Residue changes in a small helical binder against a Streptomyces ankyrin repeat protein

The target is an ankyrin repeat domain-containing protein from an unclassified Streptomyces, and the chain used here may be one domain of it. Ankyrin repeats are short helical units that stack side by side and often serve as protein-binding surfaces.

Target sequence: MVADFSPAHQAVEMEDLDALGKLLDVGADVHEEHDGLSLLHHALDIAFNSDAECGEKQIDTVAFLLSRGADPTRRSGGGTGVSAEHMAFLADNARIFGMFAAWKREHGL

The site combines a greasy patch with a polar rim. On the target's helices sit F48, N49, E85, H86, F89, L90, A91, F97, A101 and K104, while R75, G79, T80, V82 and D92 lie in loops. Its nonpolar side chains call for nonpolar partners, and its charged ones for opposite charges.

The binder is a 64-residue minibinder. Its first helix runs along the target's F89 and L90, and its second reaches E85, H86 and F97. Structures and outcomes alike are computed, by scoring modelled complexes, and nothing here has been measured.

Starting binder: MRRRRRSPEEEFEIFLKRALEKAHEEDPEYLIEMLRDYLRNRDFSASLRELADYVLEYLEEIAN

Computed backbone of the complex, before any changes:
Amino acid sequence: MVADFSPAHQAVEMEDLDALGKLLDVGADVHEEHDGLSLLHHALDIAFNSDAECGEKQIDTVAFLLSRGADPTRRSGGGTGVSAEHMAFLADNARIFGMFAAWKREHGL
Amino acid sequence: MRRRRRSPEEEFEIFLKRALEKAHEEDPEYLIEMLRDYLRNRDFSASLRELADYVLEYLEEIAN
Repeated sequence: MVADFSPAHQAVEMEDLDALGKLLDVGADVHEEHDGLSLLHHALDIAFNSDAECGEKQIDTVAFLLSRGADPTRRSGGGTGVSAEHMAFLADNARIFGMFAAWKREHGL
Repeated sequence: MRRRRRSPEEEFEIFLKRALEKAHEEDPEYLIEMLRDYLRNRDFSASLRELADYVLEYLEEIAN
């Protein structure tokens, strides 16, 4: 059990988008990392490593983070880890992978 | 609930196999760039390196 999430990571853990939005509004870094995981990586970790019901709830969290500027091509761990896009490809999750592909198109990538 | 994660070698094999499976469904240049990015700054065995080189060569042939 991870004992002490940052407030933003706790909001992702609890799937509390109102809390997450308020934290980002007052200056939390959308790319902050806790134990080597960004907020987006954290949401995907829940989505891909939990039981069957979790994926739909985490789609909303992923979409929210993208809307707030999270970059799914950014590698965790200061560049030594994988990106969220890599995680979605590994998981063979067509819906989330498709969301990231659309994000890239919208941002000229 | 927490699940045990795959080893880096298991993940790499899955990534390579999935890239081959998707070779005719996705843009091959996109797959090449994503695979090269995945491999950047990562250690892997000589046999997995050889397989990765094979996959990249295959995708490059499709892209042409």

The first mutation is E to I at position 26, in the loop between the binder's two contacting helices. E26 only grazes the target's F97. Bearing the E to I substitution, the binder is predicted to bind the target far more strongly. I26 now packs against the target's F97, and the binder's M34 adds contact with H86, while K22 loses its packing on F89. Probably a nonpolar side chain simply suits a phenylalanine better than a charged one. I26 is carried forward into the new baseline.

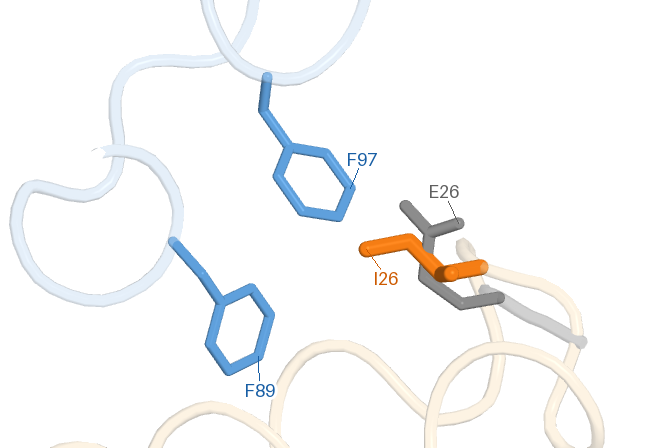
E to I at position 26, with the old side chain in gray, the new one in orange and the target's F89 and F97 in blue. Each close-up shows one of several predicted models, with close polar atoms joined by dashes; the text counts only contacts that most of the models share.

The next mutant pairs R to K at position 18 with Y to D at position 30. On the first helix, R18 hydrogen-bonds to the backbone of the target's F89 and L90 and packs on F89 and D92. On the second, Y30 hydrogen-bonds to E85 and packs on E85, F97, A101 and K104. If both mutations are applied, binding is predicted to go down by a wide margin. The model no longer places either residue reliably, so there are no new contacts to read. Aspartate would put a negative charge near the target's E85, a likely penalty, but the pair cannot be separated. The baseline stands.

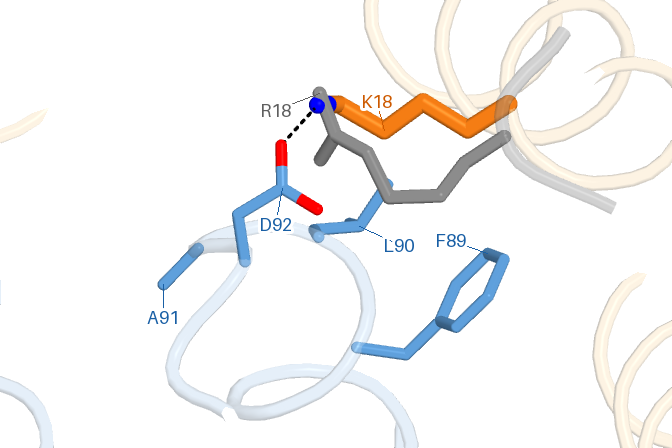
R to K at position 18, shown with the target's F89, L90, A91 and D92.

D to Q at position 37 comes next, on the second helix. D37 hydrogen-bonds to the target's H86, and its backbone hydrogen-bonds to R75. The mutation appears strongly detrimental to binding, by prediction. Q37 keeps the backbone bond to R75 but loses H86. Nearby, F15 also lets go of H86 and R40 drops its backbone bond to R75, though I26 gains packing on F89. Glutamine is neutral, so the likely cost is a negative charge beside the target's positive R75. D37 is retained.

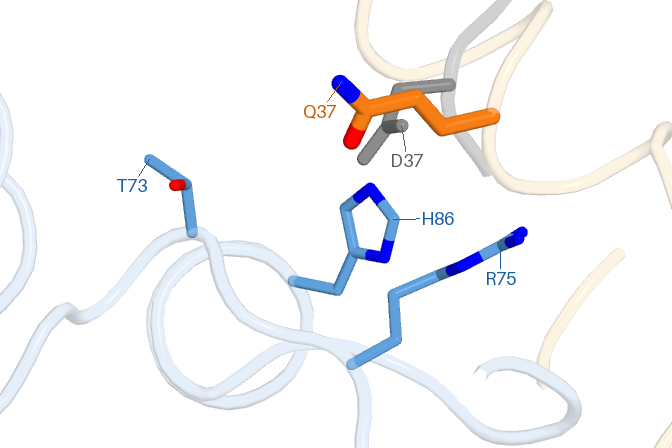
D to Q at position 37, shown with the target's T73, R75 and H86.

Two loop arginines then change together, R to Q at position 40 and R to H at position 42. Both sit close to the target's R75, like charge facing like charge, though R40 also makes a backbone hydrogen bond to R75. What the pair produces, where the target is concerned, is predicted to be much weaker binding. The model gives no dependable placement for Q40 or H42. Easing the repulsion might have been expected to help, so the contacts leave this result unexplained. Both arginines remain.

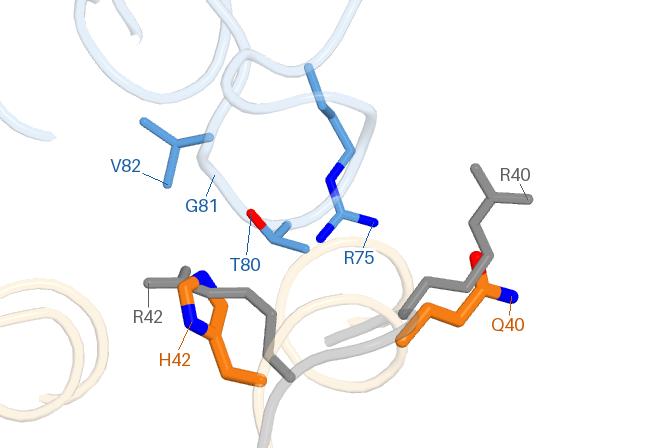
R to Q at position 40 and R to H at position 42, laid onto the earlier design's pose, with the target's R75, T80, G81 and V82.

M to F at position 34 tests the middle of the second helix, where M34 packs on the target's E85, H86, F89 and F97. Predicted affinity for the target following this mutation, with the baseline as reference, decreases greatly. F34 touches the same four residues, but its neighbors shift: I26 loses F97, and Y30 loses its packing on E85 and A101 while gaining a hydrogen bond to K104. The bulkier, stiffer ring may crowd the residues around it. M34 stays for now.

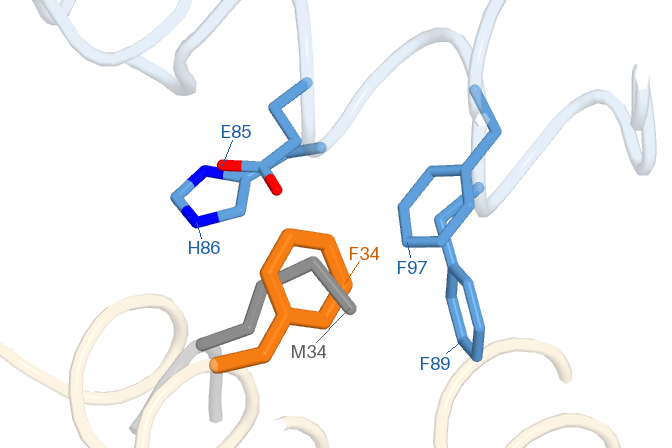
M to F at position 34, shown with the target's E85, H86, F89 and F97.

The same position changes again, this time M to L at position 34 together with L to M at position 39. M34 has the four contacts just described, and L39 has no steady contact with the target. Predicted binding by this mutant plainly surpasses that of the baseline. L34 packs on the same four target residues and M39 still touches none, so the contacts do not show where the gain comes from, nor which mutation supplies it. Both are carried forward.

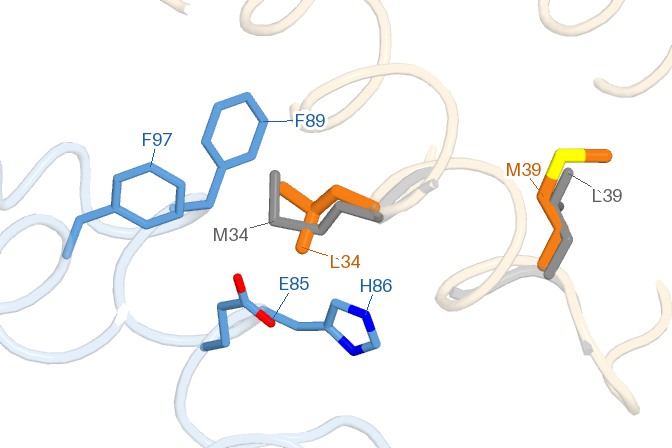
M to L at position 34 and L to M at position 39, shown with the target's E85, H86, F89 and F97.

Another pair follows, K to E at position 22 and Y to N at position 30. K22, on the first helix, forms a salt bridge with the target's D92, and Y30 holds its hydrogen bond to E85 and its packing on E85, F97, A101 and K104. Bearing both substitutions, the binder is predicted to bind the target far less strongly. E22 now sets a negative charge near D92, and N30 has no lasting contact. R18 picks up a salt bridge with D92 but loses its bond to the backbone of L90. Repulsion at D92 and the missing ring could each contribute, and this mutant cannot apportion the loss. The baseline is unchanged.

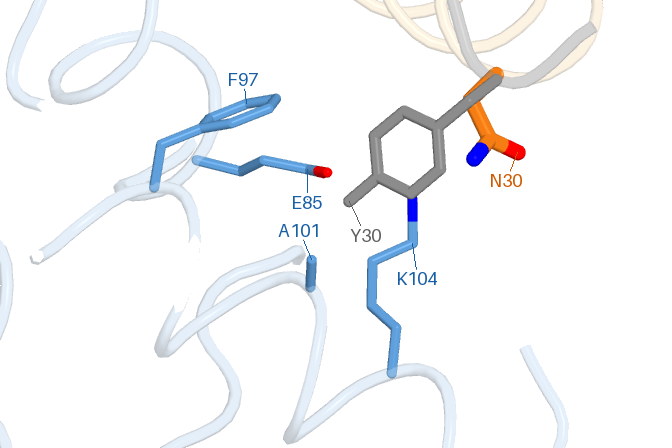
Y to N at position 30, shown with the target's E85, F97, A101 and K104.

F to M at position 15 alters the first helix, where F15 packs on the target's H86, F89 and L90. If this mutation is applied, binding is predicted to go down, plainly though not drastically. M15 keeps F89 and L90 but gives up H86. R18 gains a salt bridge with D92, and R40 loses its backbone bond to R75. Methionine lacks the aromatic ring, which probably suited the target's H86. F15 remains.

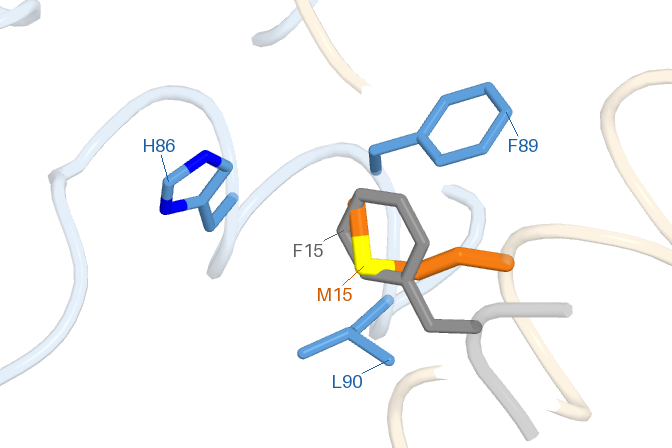
F to M at position 15, shown with the target's H86, F89 and L90.

The next mutant carries R to F at position 3 and E to I at position 11. R3, in the leading loop, packs on the target's N49, and E11, on the first helix, packs on L90. Together the mutations appear detrimental to binding, by a plain margin in the prediction. F3 moves to the target's M87 and L90, I11 still packs on L90, and R42 gains a hydrogen bond to the backbone of G81. On paper these contacts look no poorer, so they do not account for the drop. Neither mutation is kept.

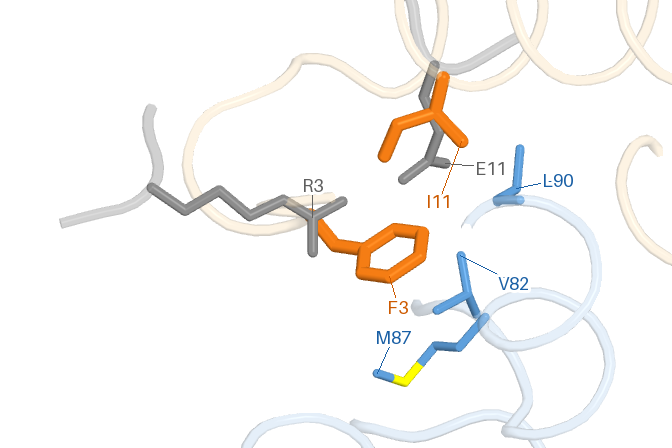
R to F at position 3 and E to I at position 11, with the old binder laid onto the new pose and the target's V82, M87 and L90.

K to Y at position 22 isolates a site seen earlier in a pair. K22 forms its salt bridge with the target's D92. What the tyrosine produces, where the target is concerned, is predicted to be much weaker binding. Y22 does hydrogen-bond to D92, but it is neutral, and the lost charge pairing is the likeliest cost. K22 stays in the baseline.

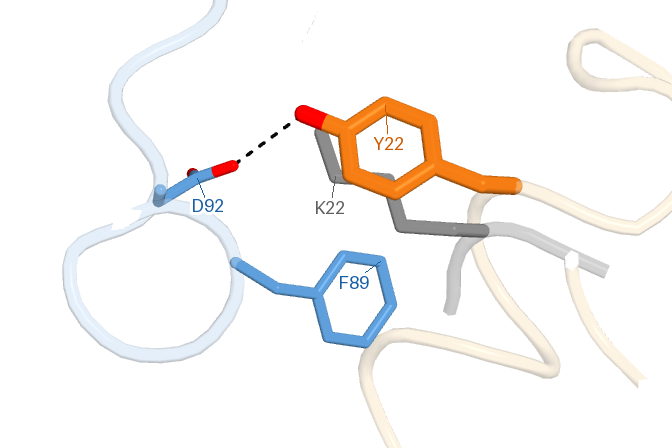
K to Y at position 22, shown with the target's F89 and D92.

R to F at position 18 also stands alone. R18 packs on the target's F89 and D92 and hydrogen-bonds to the backbone of L90. Predicted affinity following this mutation, with the baseline as reference, decreases greatly. The model cannot settle on a placement for F18. A phenylalanine side chain cannot form hydrogen bonds like those of arginine, which may be why. R18 is kept.

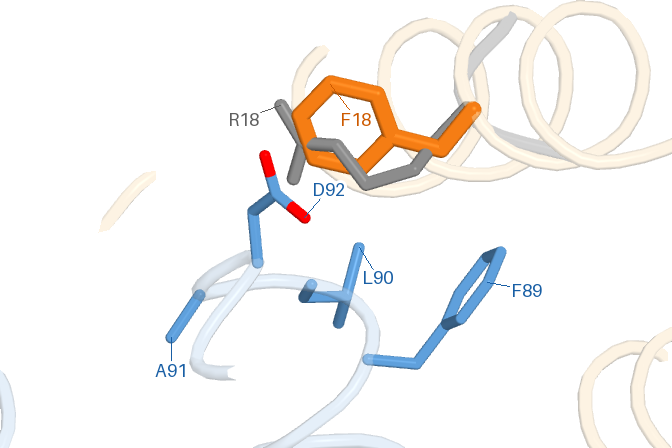
R to F at position 18, shown with the target's F89, L90, A91 and D92.

L to H at position 34 returns to the second helix, where L34 packs on the target's E85, H86, F89 and F97. Predicted binding by this mutant trails that of the baseline by a wide margin, and no trustworthy placement emerges for H34. Histidine is more polar than leucine, and probably a poor match for the phenylalanines here. L34 holds its place.

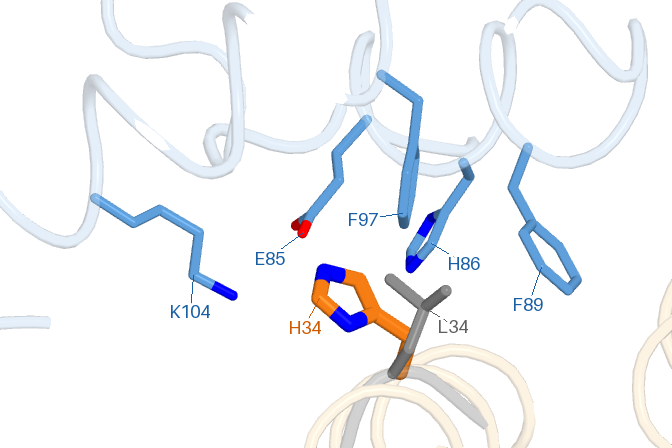
L to H at position 34, laid onto the earlier design's pose, with the target's E85, H86, F89, F97 and K104.

The following mutant combines R to Q at position 3 with L to K at position 34. R3 packs on the target's N49, and L34 on the same four residues as before. Bearing both substitutions, the binder is predicted to bind the target far less strongly, with neither new residue reliably placed. A charged lysine facing F89 and F97 is a plausible burden, although the pair does not prove it. The baseline carries on as it was.

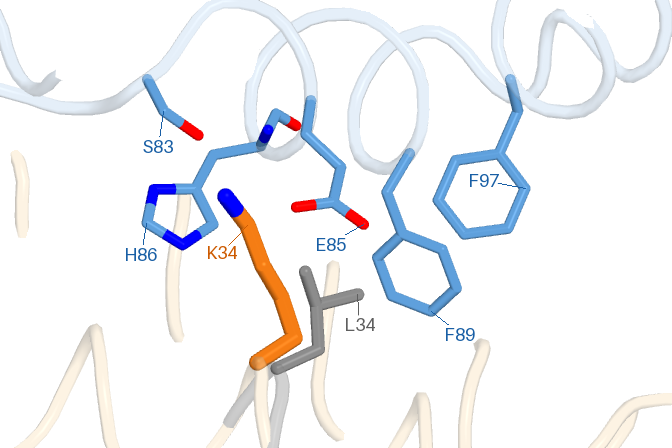
L to K at position 34, laid onto the earlier design's pose, with the target's S83, E85, H86, F89 and F97.

Next come R to L at position 3 and Y to F at position 38. R3 packs on the target's N49, and Y38, on the second helix, packs on V82 and H86. If both are applied, binding is predicted to stay about flat. L3 still packs on N49, and F38 keeps both its contacts while its backbone gains a hydrogen bond to H86. The tyrosine's hydroxyl has no recorded bond to the target, so losing it may matter little. With no clear gain, neither mutation is carried forward.

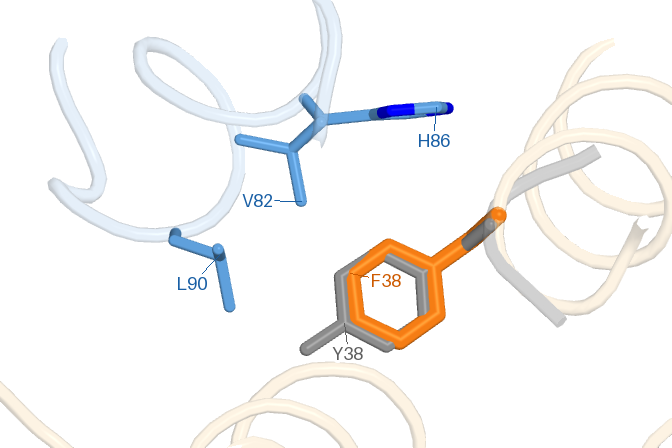
Y to F at position 38, shown with the target's V82, H86 and L90.

L to P at position 31 puts a proline in the second helix, where L31 packs on the target's F89. The mutation appears strongly detrimental to binding, by prediction. P31 has no steady contact with the target; K22 gains packing on F89, while E21 comes near D92, negative beside negative. Proline fits poorly within a helix, so the damage probably extends beyond one lost contact. L31 stays.

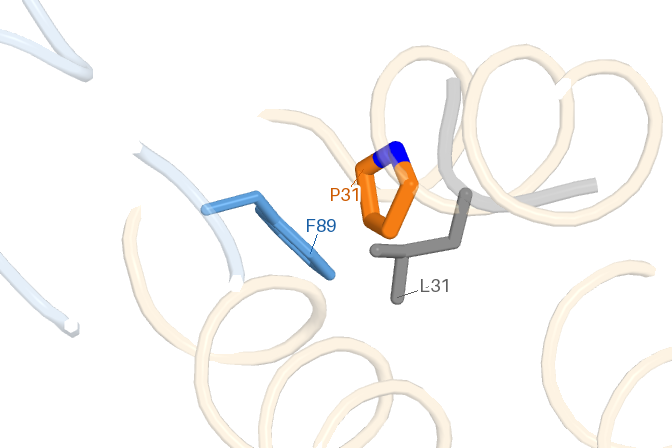
L to P at position 31, shown with the target's F89.

M to S at position 1 is paired with I to V at position 14. M1, at the very start of the chain, has no steady contact, and I14, on the first helix, packs on the target's L90. What the pair produces, where the target is concerned, is predicted to be plainly tighter binding. S1 makes only marginal contact with N49, and V14 still packs on L90. So small a change in contacts does not explain the gain, and credit cannot be divided. Both mutations join the baseline.

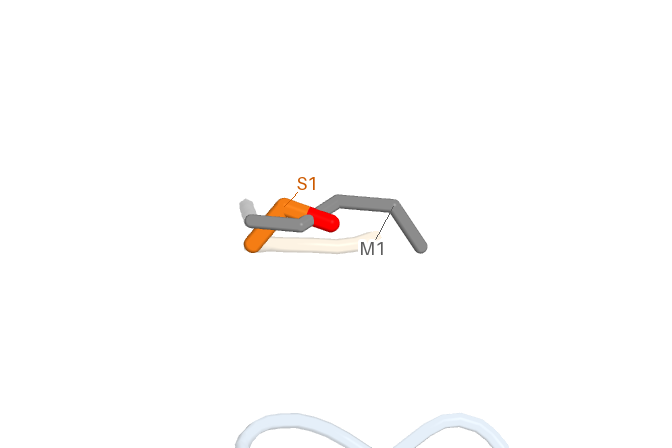
M to S at position 1, where no target residue is close enough to be drawn.

R to E at position 42 reverses a charge in the loop, where R42 sits near the target's like-charged R75. Predicted affinity following this mutation, with the baseline as reference, decreases plainly. E42 makes only passing contact with R75, although the backbone of Y38 gains a hydrogen bond to it. Opposite charges ought to attract, so the contacts offer no explanation. R42 is retained.

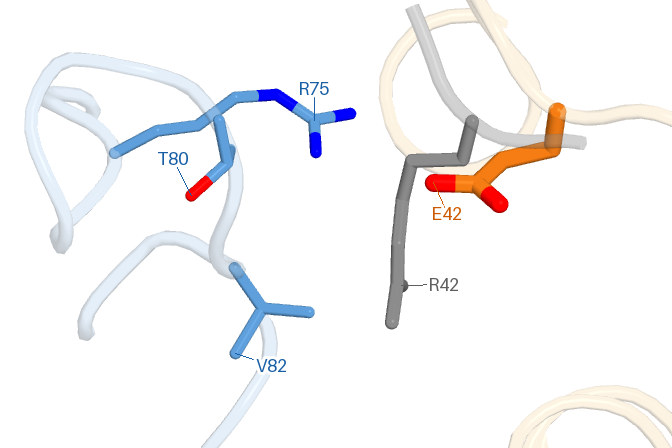
R to E at position 42, shown with the target's R75, T80 and V82.

Two neighbors on the first helix then change, R to A at position 18 and A to L at position 19. R18 hydrogen-bonds to the backbone of the target's F89 and L90 and packs on F89 and D92, while A19 just brushes F89. Predicted binding by this mutant plainly trails that of the baseline. A18, L19 and K22 all pack on F89, yet the hydrogen bonds from position 18 are gone. Alanine cannot replace them, and the added greasy contact does not seem to compensate. The baseline keeps R18 and A19.

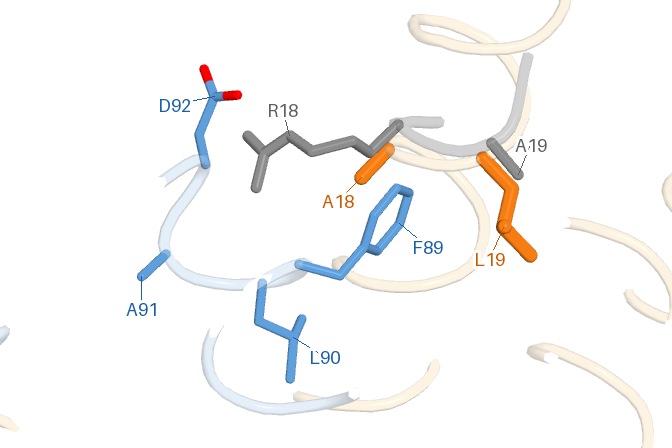
R to A at position 18 and A to L at position 19, shown with the target's F89, L90, A91 and D92.

D to F at position 37 revisits the residue that hydrogen-bonds to the target's H86 and, through its backbone, to R75. Bearing this substitution, the binder is predicted to bind the target far less strongly, and F37 has no dependable placement. As with glutamine, the negative charge near R75 is lost, which is probably costly. D37 stays.

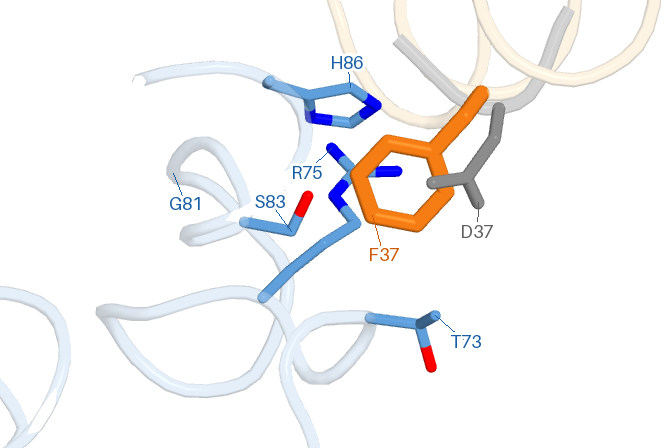
D to F at position 37, laid onto the earlier design's pose, with the target's T73, R75, G81, S83 and H86.

The best design overall is therefore the baseline set by the M1 and I14 pair. It carries S1, V14, I26, L34 and M39, and is predicted to bind far more strongly than the starting binder.

Final binder: SRRRRRSPEEEFEVFLKRALEKAHEIDPEYLIELLRDYMRNRDFSASLRELADYVLEYLEEIAN

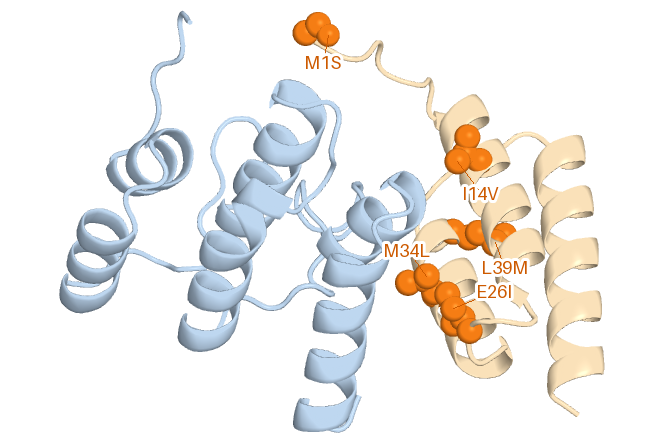
The whole final complex, with the target in pale blue, the binder in pale orange and the side chains that differ from the start as orange spheres.

Taken together, the predictions favor a binder that matches the target's greasy patch and keeps its charges in place at the rim. At position 26, a nonpolar side chain against the target's F97 is the clearest single gain. Position 34 favors a flexible, nonpolar residue of moderate size: leucine and methionine are both tolerated, while phenylalanine and histidine each cost a great deal alone. Position 15 favors an aromatic ring near H86, F89 and L90, and position 31 favors leucine over a helix-breaking proline.

At the rim, position 22 favors a positive charge facing the target's D92, since a neutral tyrosine is not enough. Position 18 favors arginine, which can reach the backbone of F89 and L90; lysine there was tried only alongside a change at Y30, so it remains untested by itself. Position 37 favors aspartate near R75 and H86. Y30 probably matters too, but both of its replacements came with a second mutation. At position 38 an aromatic ring seems sufficient, with the same caution.

What to avoid is polarity at position 34, negative charge near D92, and proline within the contacting helices. Arginine at position 42 is favored over glutamate even though it lies near the target's R75, a reminder that simple charge matching does not predict everything here. The gains that came with L34 and M39, and with S1 and V14, are best treated as pairs until each change is tested alone.